Q: The target is an RNA-directed DNA polymerase from Papilionoidea, possibly a single domain: MAETPADFPVDVDLIASATKRDRTLSRVSHYVLSGWPDRVTDSELRPYWLHRSELSFHEECILFGCRVVVPPSLREPCLGALHKTHAGVVQTNALARSYVWWPQLNHDI

The starting binder is this nanobody: QVQLVESGGGLVQAGGSLRLSCAASGITVSTYYMGWYRQAPGKERELVAGIIAYTDTTYYADSVKGRFTISRDNAKNTVYLQMNSLKPEDTAVYYCAASNGFLGRSRYWGQGTQVTVSS

Predicted complex (target, then binder):
């Protein structure tokens, strides 16, 4: 029985603020709310467009399914904080895959 | 029972400095996200500064970057906001917040402390 997920070290307000400031994610949020074009040519937008059916917008954050999309500026701090909850490398990666998402997350783990 | 108690607010001239304190009980400031927020009359509450749980990583709103510094003292279980080069537009009620739940599910607030910056 899985009782409680680990505490999550990055607050939703921080993610929302960083999402607004991020050039790519502010455009993604616009497309999630207003609809995606049939094609995108911007290489930074392409990974989000490919997963567009799984993206939603809640409480000023972008979600990928149930996972929160973390803006670039918060990715390294987020992984570092998850690691400091005493989870080993394997457990830290499993926690990240459960709660957060971004393109190439598996590469950054 | 979680309590966050802000102190250190007051009236200050433009260009001056204040240090706000948030004394916490019922939580450990090092294992919680700790943030300072402010709300001016007729405006929505805005994030000013934050410090990520388990780390020394900090975040600042653009309007205060370079002037304000968030820090914590784990021995006193207290979070600070050092506010330098204060401007009249910094006038607001300042609130301390703490959270550790996914998507903010476990968030606590203090009662706030008034900061007034006169020109």
């Amino acid at each position: 029985m899985a009782e409680t997920p680990a505490d999550f070290p990055v607050d939703v307000d921080l993610i929302a603020s960083a999402t607004k400031r991020d050039r790519t994610l502010s455009r993604v949020s616009h497309y999630v709310l207003s609809g995606w074009p049939d094609r995108v040519t911007d290489s930074e937008l392409r990974p989000y467009w490919l997963h567009r059916s799984e993206l939603s917008f809640h409480e000023e954050c972008i979600l990928f399914g149930c996972r929160v999309v973390v803006p670039p500026s918060l990715r390294e701090p987020c992984l570092g904080a998850l690691h400091k909850t005493h989870a080993g490398v394997v457990q830290t990666n499993a926690l990240a895959r459960s709660y957060v998402w971004w393109p190439q997350l598996n590469h950054d783990i | 029972q979680v309590q966050l108690v802000e102190s250190g607010g007051g009236l200050v001239q433009a260009g001056g400095s204040l240090r706000l304190s948030c004394a916490a009980s019922g939580i450990t400031v090092s294992t919680y996200y700790m943030g300072w927020y402010r709300q001016a009359p007729g405006k929505e509450r805005e994030l000013v500064a934050g410090i990520i749980a388990y780390t020394d990583t900090t975040y600042y709103a653009d309007s205060v970057k370079g002037r304000f510094t968030i820090s914590r003292d784990n021995a006193k279980n207290t979070v600070y906001l050092q506010m330098n080069s204060l401007k009249p537009e910094d006038t607001a009620v300042y609130y301390c917040a703490a959270s550790n739940g996914f998507l903010g599910r476990s968030r606590y607030w203090g009662q706030g402390t008034q900061v007034t910056v006169s020109s």

Where do they meet?

A: The binder covers the target's loop around F8 to D11, the helix from V12 to R21, and a helical patch from P77 to T85. Numbering is sequential along each chain, with no antibody scheme. All the complexes are computed models, so structures and outcomes alike are predictions rather than measurements.

Q: In the binder's CDR2, A53 rests on target P9, and their backbones share a hydrogen bond. Does A53V strengthen or weaken the complex?

A: It is predicted to weaken it greatly. No reliable pose emerges, perhaps because a branched side chain holds the backbones apart.

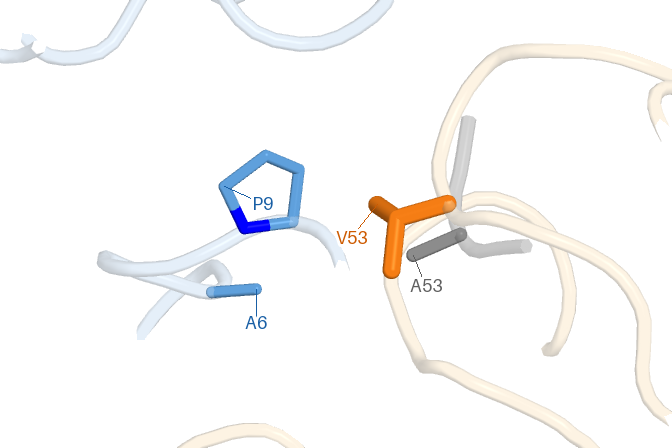
A53V is shown near target A6 and P9, with the old side chain gray, the new one orange and target residues blue. Only one of the repeated predictions is pictured each time, with dashes for its possible hydrogen bonds; the text goes by what most predictions agree on, which may be fewer bonds.

Q: Binder Y54 lies against target T85. Does Y54F weaken binding?

A: Yes, in the prediction it does. Phenylalanine touches target A81, K84 and T85, but binder I52 loses target V10. The hydroxyl may help position CDR2.

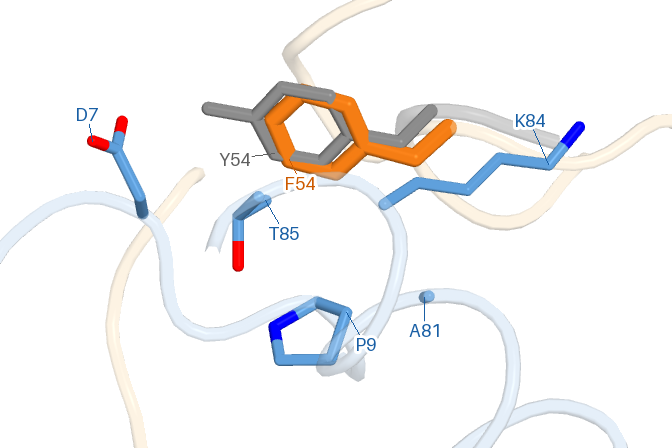
Y54F is shown with target A81, K84 and T85.

Q: Binder T55 contacts target A81. How does T55F affect the thermodynamic favourability of binding?

A: Predicted favourability drops sharply. The mutant has no dependable pose, suggesting that a ring is too bulky beside this helix.

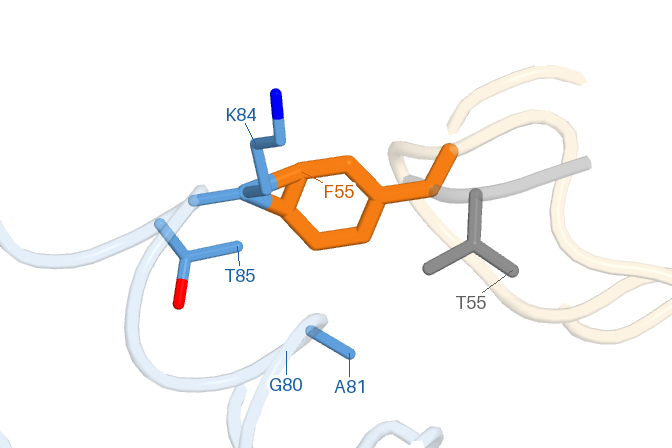
T55F is shown with target G80, A81 and K84.

Q: Back at binder Y54, against target T85, rate Y54G: helps, hurts, or neutral?

A: It hurts badly in the model, leaving the placement uncertain. Glycine removes the ring's packing surface and probably loosens the loop.

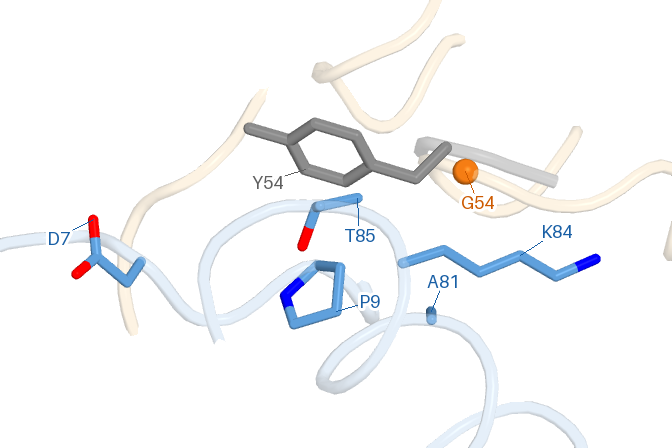
Y54G is shown with target P9, K84 and T85.

Q: In CDR3, N100 hydrogen-bonds to target D7 and pairs backbones with F8. Does N100T strengthen or weaken the complex?

A: It weakens the modelled complex. Threonine only grazes target P5 and A6, while binder A53 loses its bond to P9 and binder Y59 its packing on S17. Branching near the backbone may shift the fit.

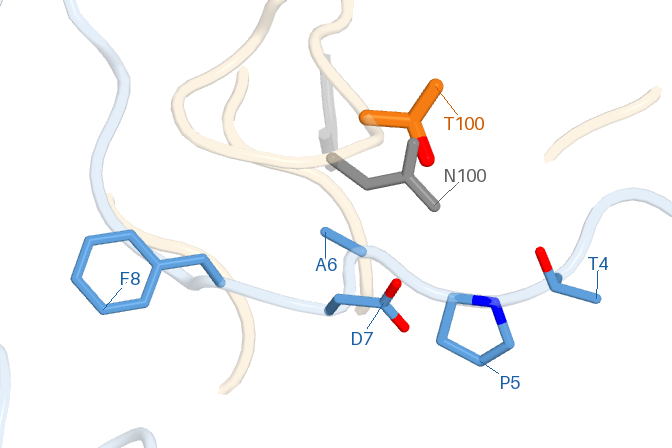
N100T is shown with target P5, A6, D7 and F8.

Q: CDR1's Y33 sits against target D11 and L14. Does Y33D weaken binding?

A: Yes, predicted binding is far weaker, with no convincing pose. Aspartate likely gives up the packing on L14 while repelling D11.

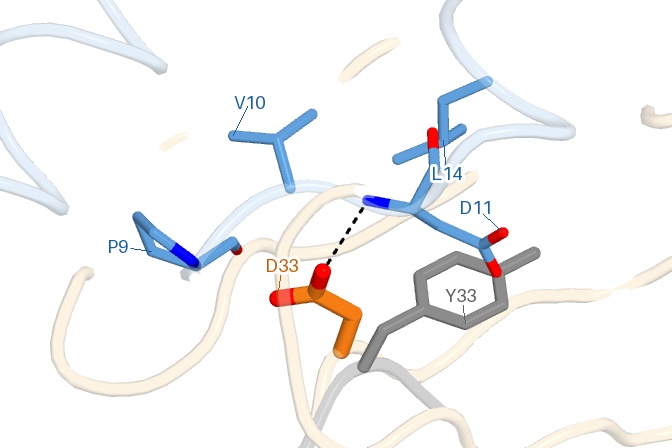
Y33D is shown with target D11 and L14.

Q: CDR3's G104 just brushes target D11 and V12. How does G104A affect the favourability of binding?

A: It is expected to go down. The binder finds no clear placement, so this spot may need glycine's small size or backbone freedom.

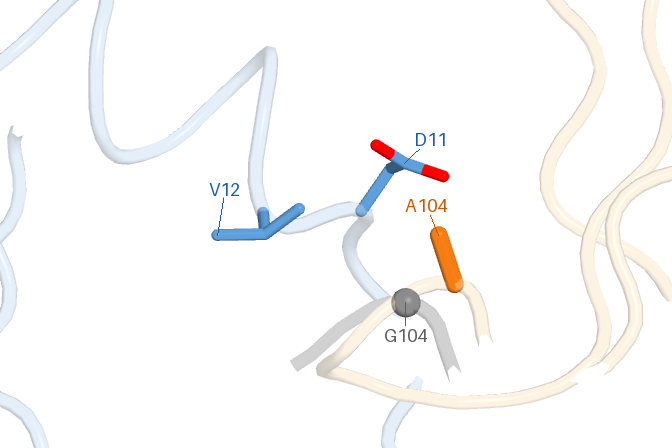
G104A is shown with target D11 and V12.

Q: Rate G104E, at that same light contact: helps, hurts, or neutral?

A: It is predicted to hurt, again without a trustworthy pose. Beyond the loss of glycine, a negative charge probably sits poorly near target D11.

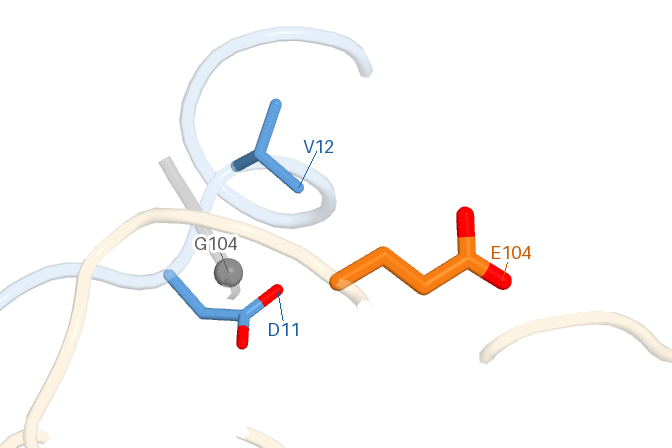
G104E is shown with target D11 and V12.

Q: Does N100D, at the binder's link to target D7 and F8, strengthen or weaken the complex?

A: It weakens the computed complex. Aspartate rests on target A6 and makes neither hydrogen bond. It matches asparagine in shape, so the neutral amide seems to matter beside acidic D7.

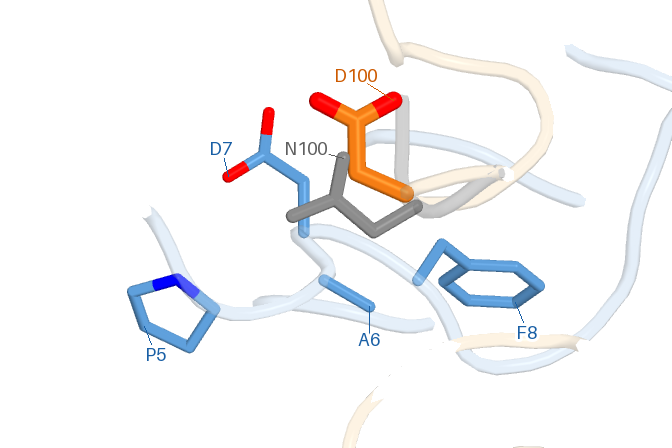
N100D is shown with target A6, D7 and F8.

Q: Does G104L, where the binder skims target D11 and V12, weaken binding?

A: Yes, severely in the prediction, and no pose is credible. Small, charged and hydrophobic replacements all lose to glycine, which suggests a tight space or a demanding turn.

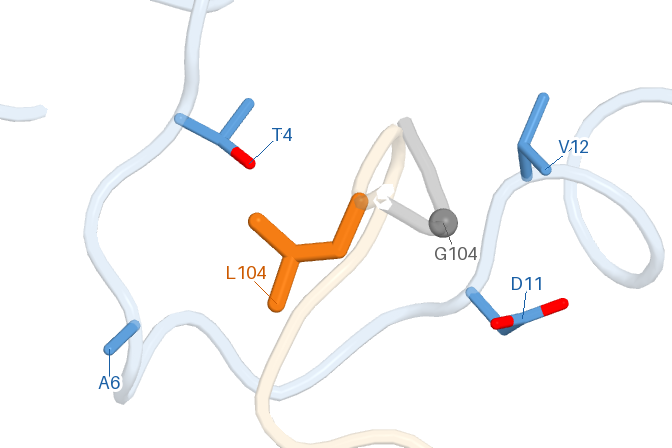
G104L is shown with target T4, A6, D11 and V12.

Q: Binder L103 touches target V12 and V68. How does L103W affect the favourability of binding?

A: It goes up in the model, and this mutant replaces the start as the working design. Tryptophan keeps V12 and trades V68 for target M1, H58, E59 and L63, so its broad ring probably covers this surface better. Elsewhere, binder Y54, D62 and N100 gain packing on target K84, R21 and A6 respectively, while binder F102 leaves target Y99.

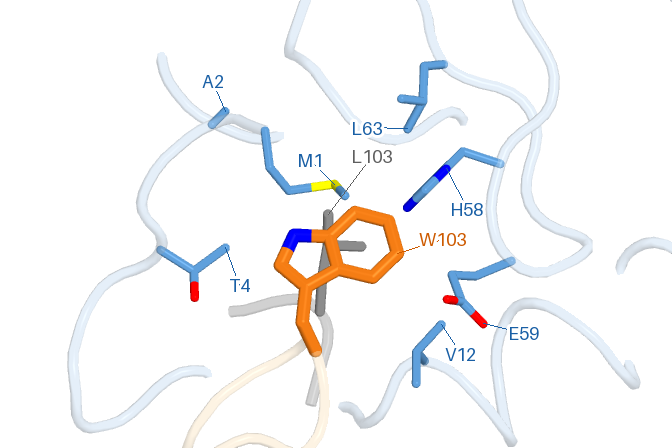
L103W is shown with target M1, V12, H58, E59 and L63.

Q: Binder F102 now nestles among target T4, F8, V10, D11, V12, I15 and V68, with a backbone hydrogen bond to V12. Does F102S help, hurt, or stay neutral?

A: It hurts predicted binding. Serine makes only a backbone hydrogen bond to target T4, and binder W103 moves from V12 and H58 to F8, I15 and V68. The tryptophan seems to be partly filling a vacated hydrophobic pocket.

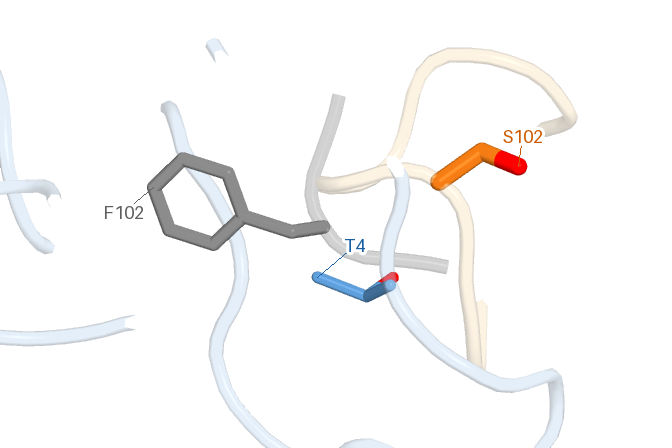
F102S is shown with target T4, the old binder laid onto the new pose.

Q: Does Y33W, at the binder's contact with target D11 and L14, strengthen or weaken the complex?

A: It is predicted to do neither, so tyrosine stays. Tryptophan keeps D11 but loses L14, while binder W103 picks up target V68. Another large aromatic ring appears adequate here.

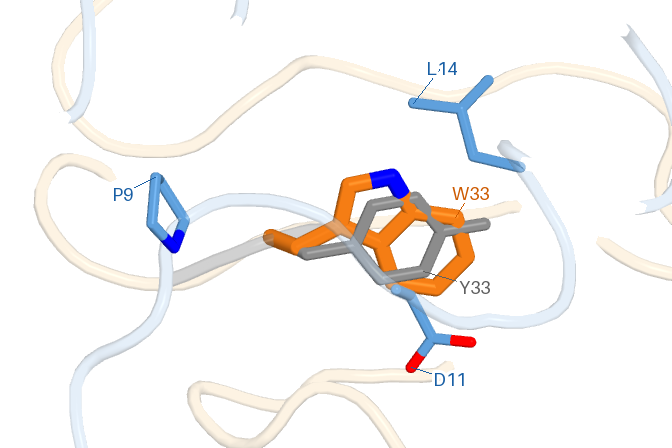
Y33W is shown with target P9, D11 and L14.

Q: CDR3's G101 lightly touches target A6 and D11. Does G101Q weaken binding?

A: No, it strengthens predicted binding and joins L103W in the working design. Glutamine only skims target T4, P5, A6, F8, V10 and D11. Binder F102 gains a backbone hydrogen bond to T4, and binder N100 loses A6. The loop may settle better, but these contacts don't clearly explain the gain.

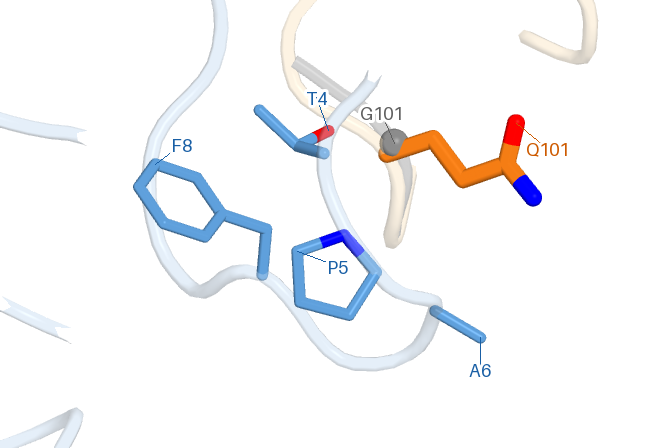
G101Q is shown with target T4, P5, A6 and F8.

Q: Binder S99 hydrogen-bonds to target D11. How does S99D affect the favourability of binding?

A: Computed favourability falls steeply, and the pose is unresolved. Swapping a hydrogen-bond donor for a carboxylate probably turns attraction to D11 into repulsion.

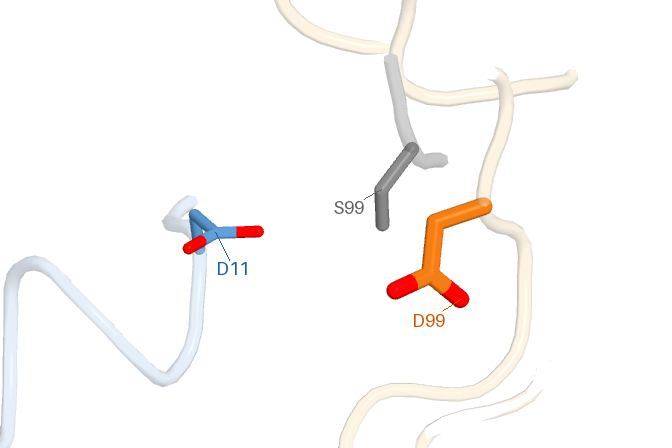
S99D is shown with target D11.

Q: CDR3's Y108 has no consistent contact with the target. Rate Y108W: helps, hurts, or neutral?

A: Neutral in the prediction, so the substitution isn't kept. Tryptophan makes no lasting contact either, presumably because it lies outside the interface.

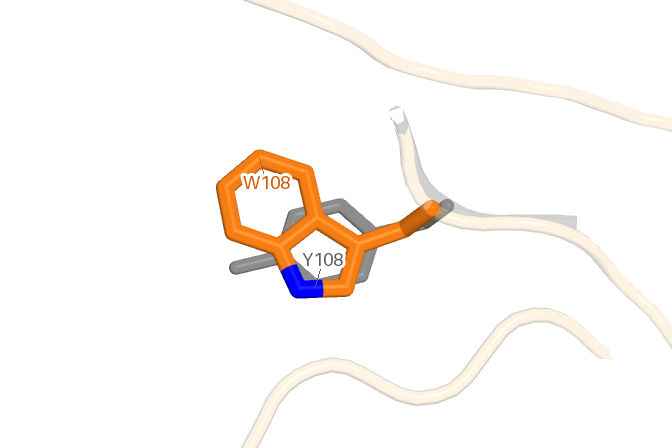
Y108W is shown with no target residue close enough to draw.

Q: Does Y33H, replacing the binder's ring against target D11 and L14, strengthen or weaken the complex?

A: It greatly weakens the modelled complex, leaving no reliable pose. With tryptophan tolerated and aspartate disfavoured, histidine is probably too small or too polar.

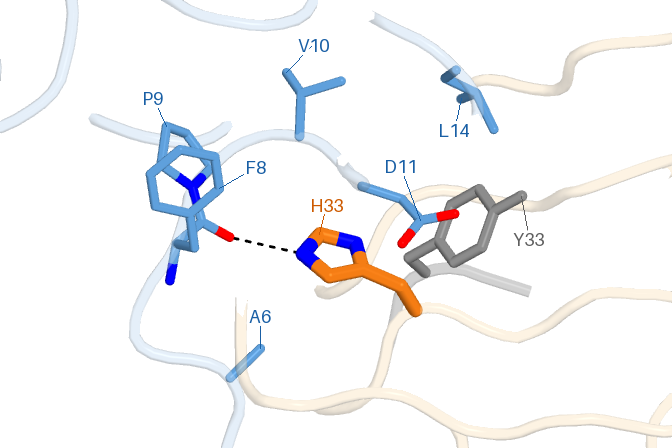
Y33H is shown with target P9, V10, D11 and L14.

Q: Does T55V, where the binder meets target A81, weaken binding?

A: No, it is predicted to strengthen it, and the working design takes it up. Valine touches both A81 and K84, although binder L47 loses target L14 and binder Y54 loses a backbone hydrogen bond to K84. A methyl in place of the hydroxyl likely improves nonpolar packing without phenylalanine's bulk.

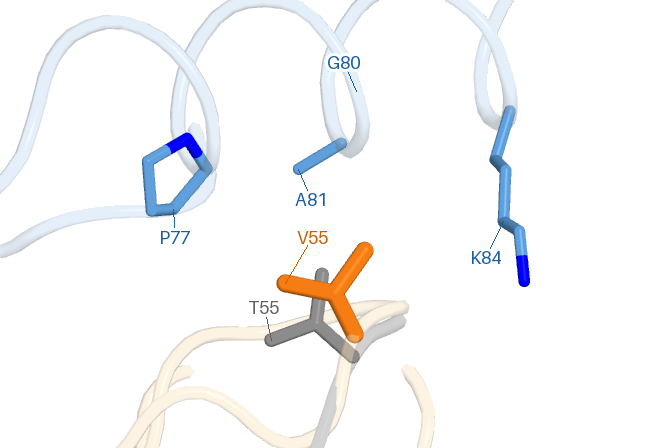
T55V is shown with target P77, G80, A81 and K84.

Q: Which design comes out best overall?

A: T55V/G101Q/L103W, which is predicted to be far better than the start and has a confidently modelled interface: QVQLVESGGGLVQAGGSLRLSCAASGITVSTYYMGWYRQAPGKERELVAGIIAYVDTTYYADSVKGRFTISRDNAKNTVYLQMNSLKPEDTAVYYCAASNQFWGRSRYWGQGTQVTVSS

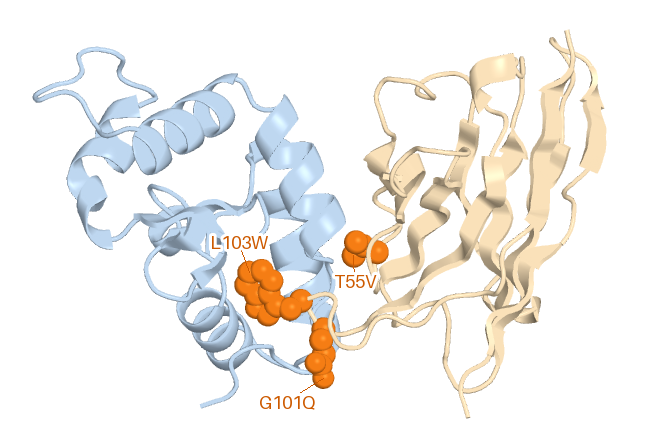
The whole final complex is shown with the target pale blue, the binder pale orange and the side chains of T55V/G101Q/L103W as orange spheres.

Q: What does this target want from a binder?

A: The predictions favour large aromatics in CDR3, with F102 among target F8, V12, I15 and V68, and W103 against H58, E59 and L63. Around them, they prefer asparagine at 100, glutamine at 101 and glycine at 104. Elsewhere on the binder they favour a large aromatic at 33, alanine at 53, tyrosine at 54 and a compact nonpolar residue at 55.

Polar contacts complete the modelled interface: binder S99, Y37 and R107 engage the acidic D11 and D13 patch, while binder Y59, Y60 and D62 hold target R21, though only S99 among these is tested by substitution. The predictions argue against acidic residues at binder positions 33, 99, 100 and 104, near target D7 and D11. They also disfavour added bulk at 53 or 104, a large ring at 55, and removing the rings at 54 or 102.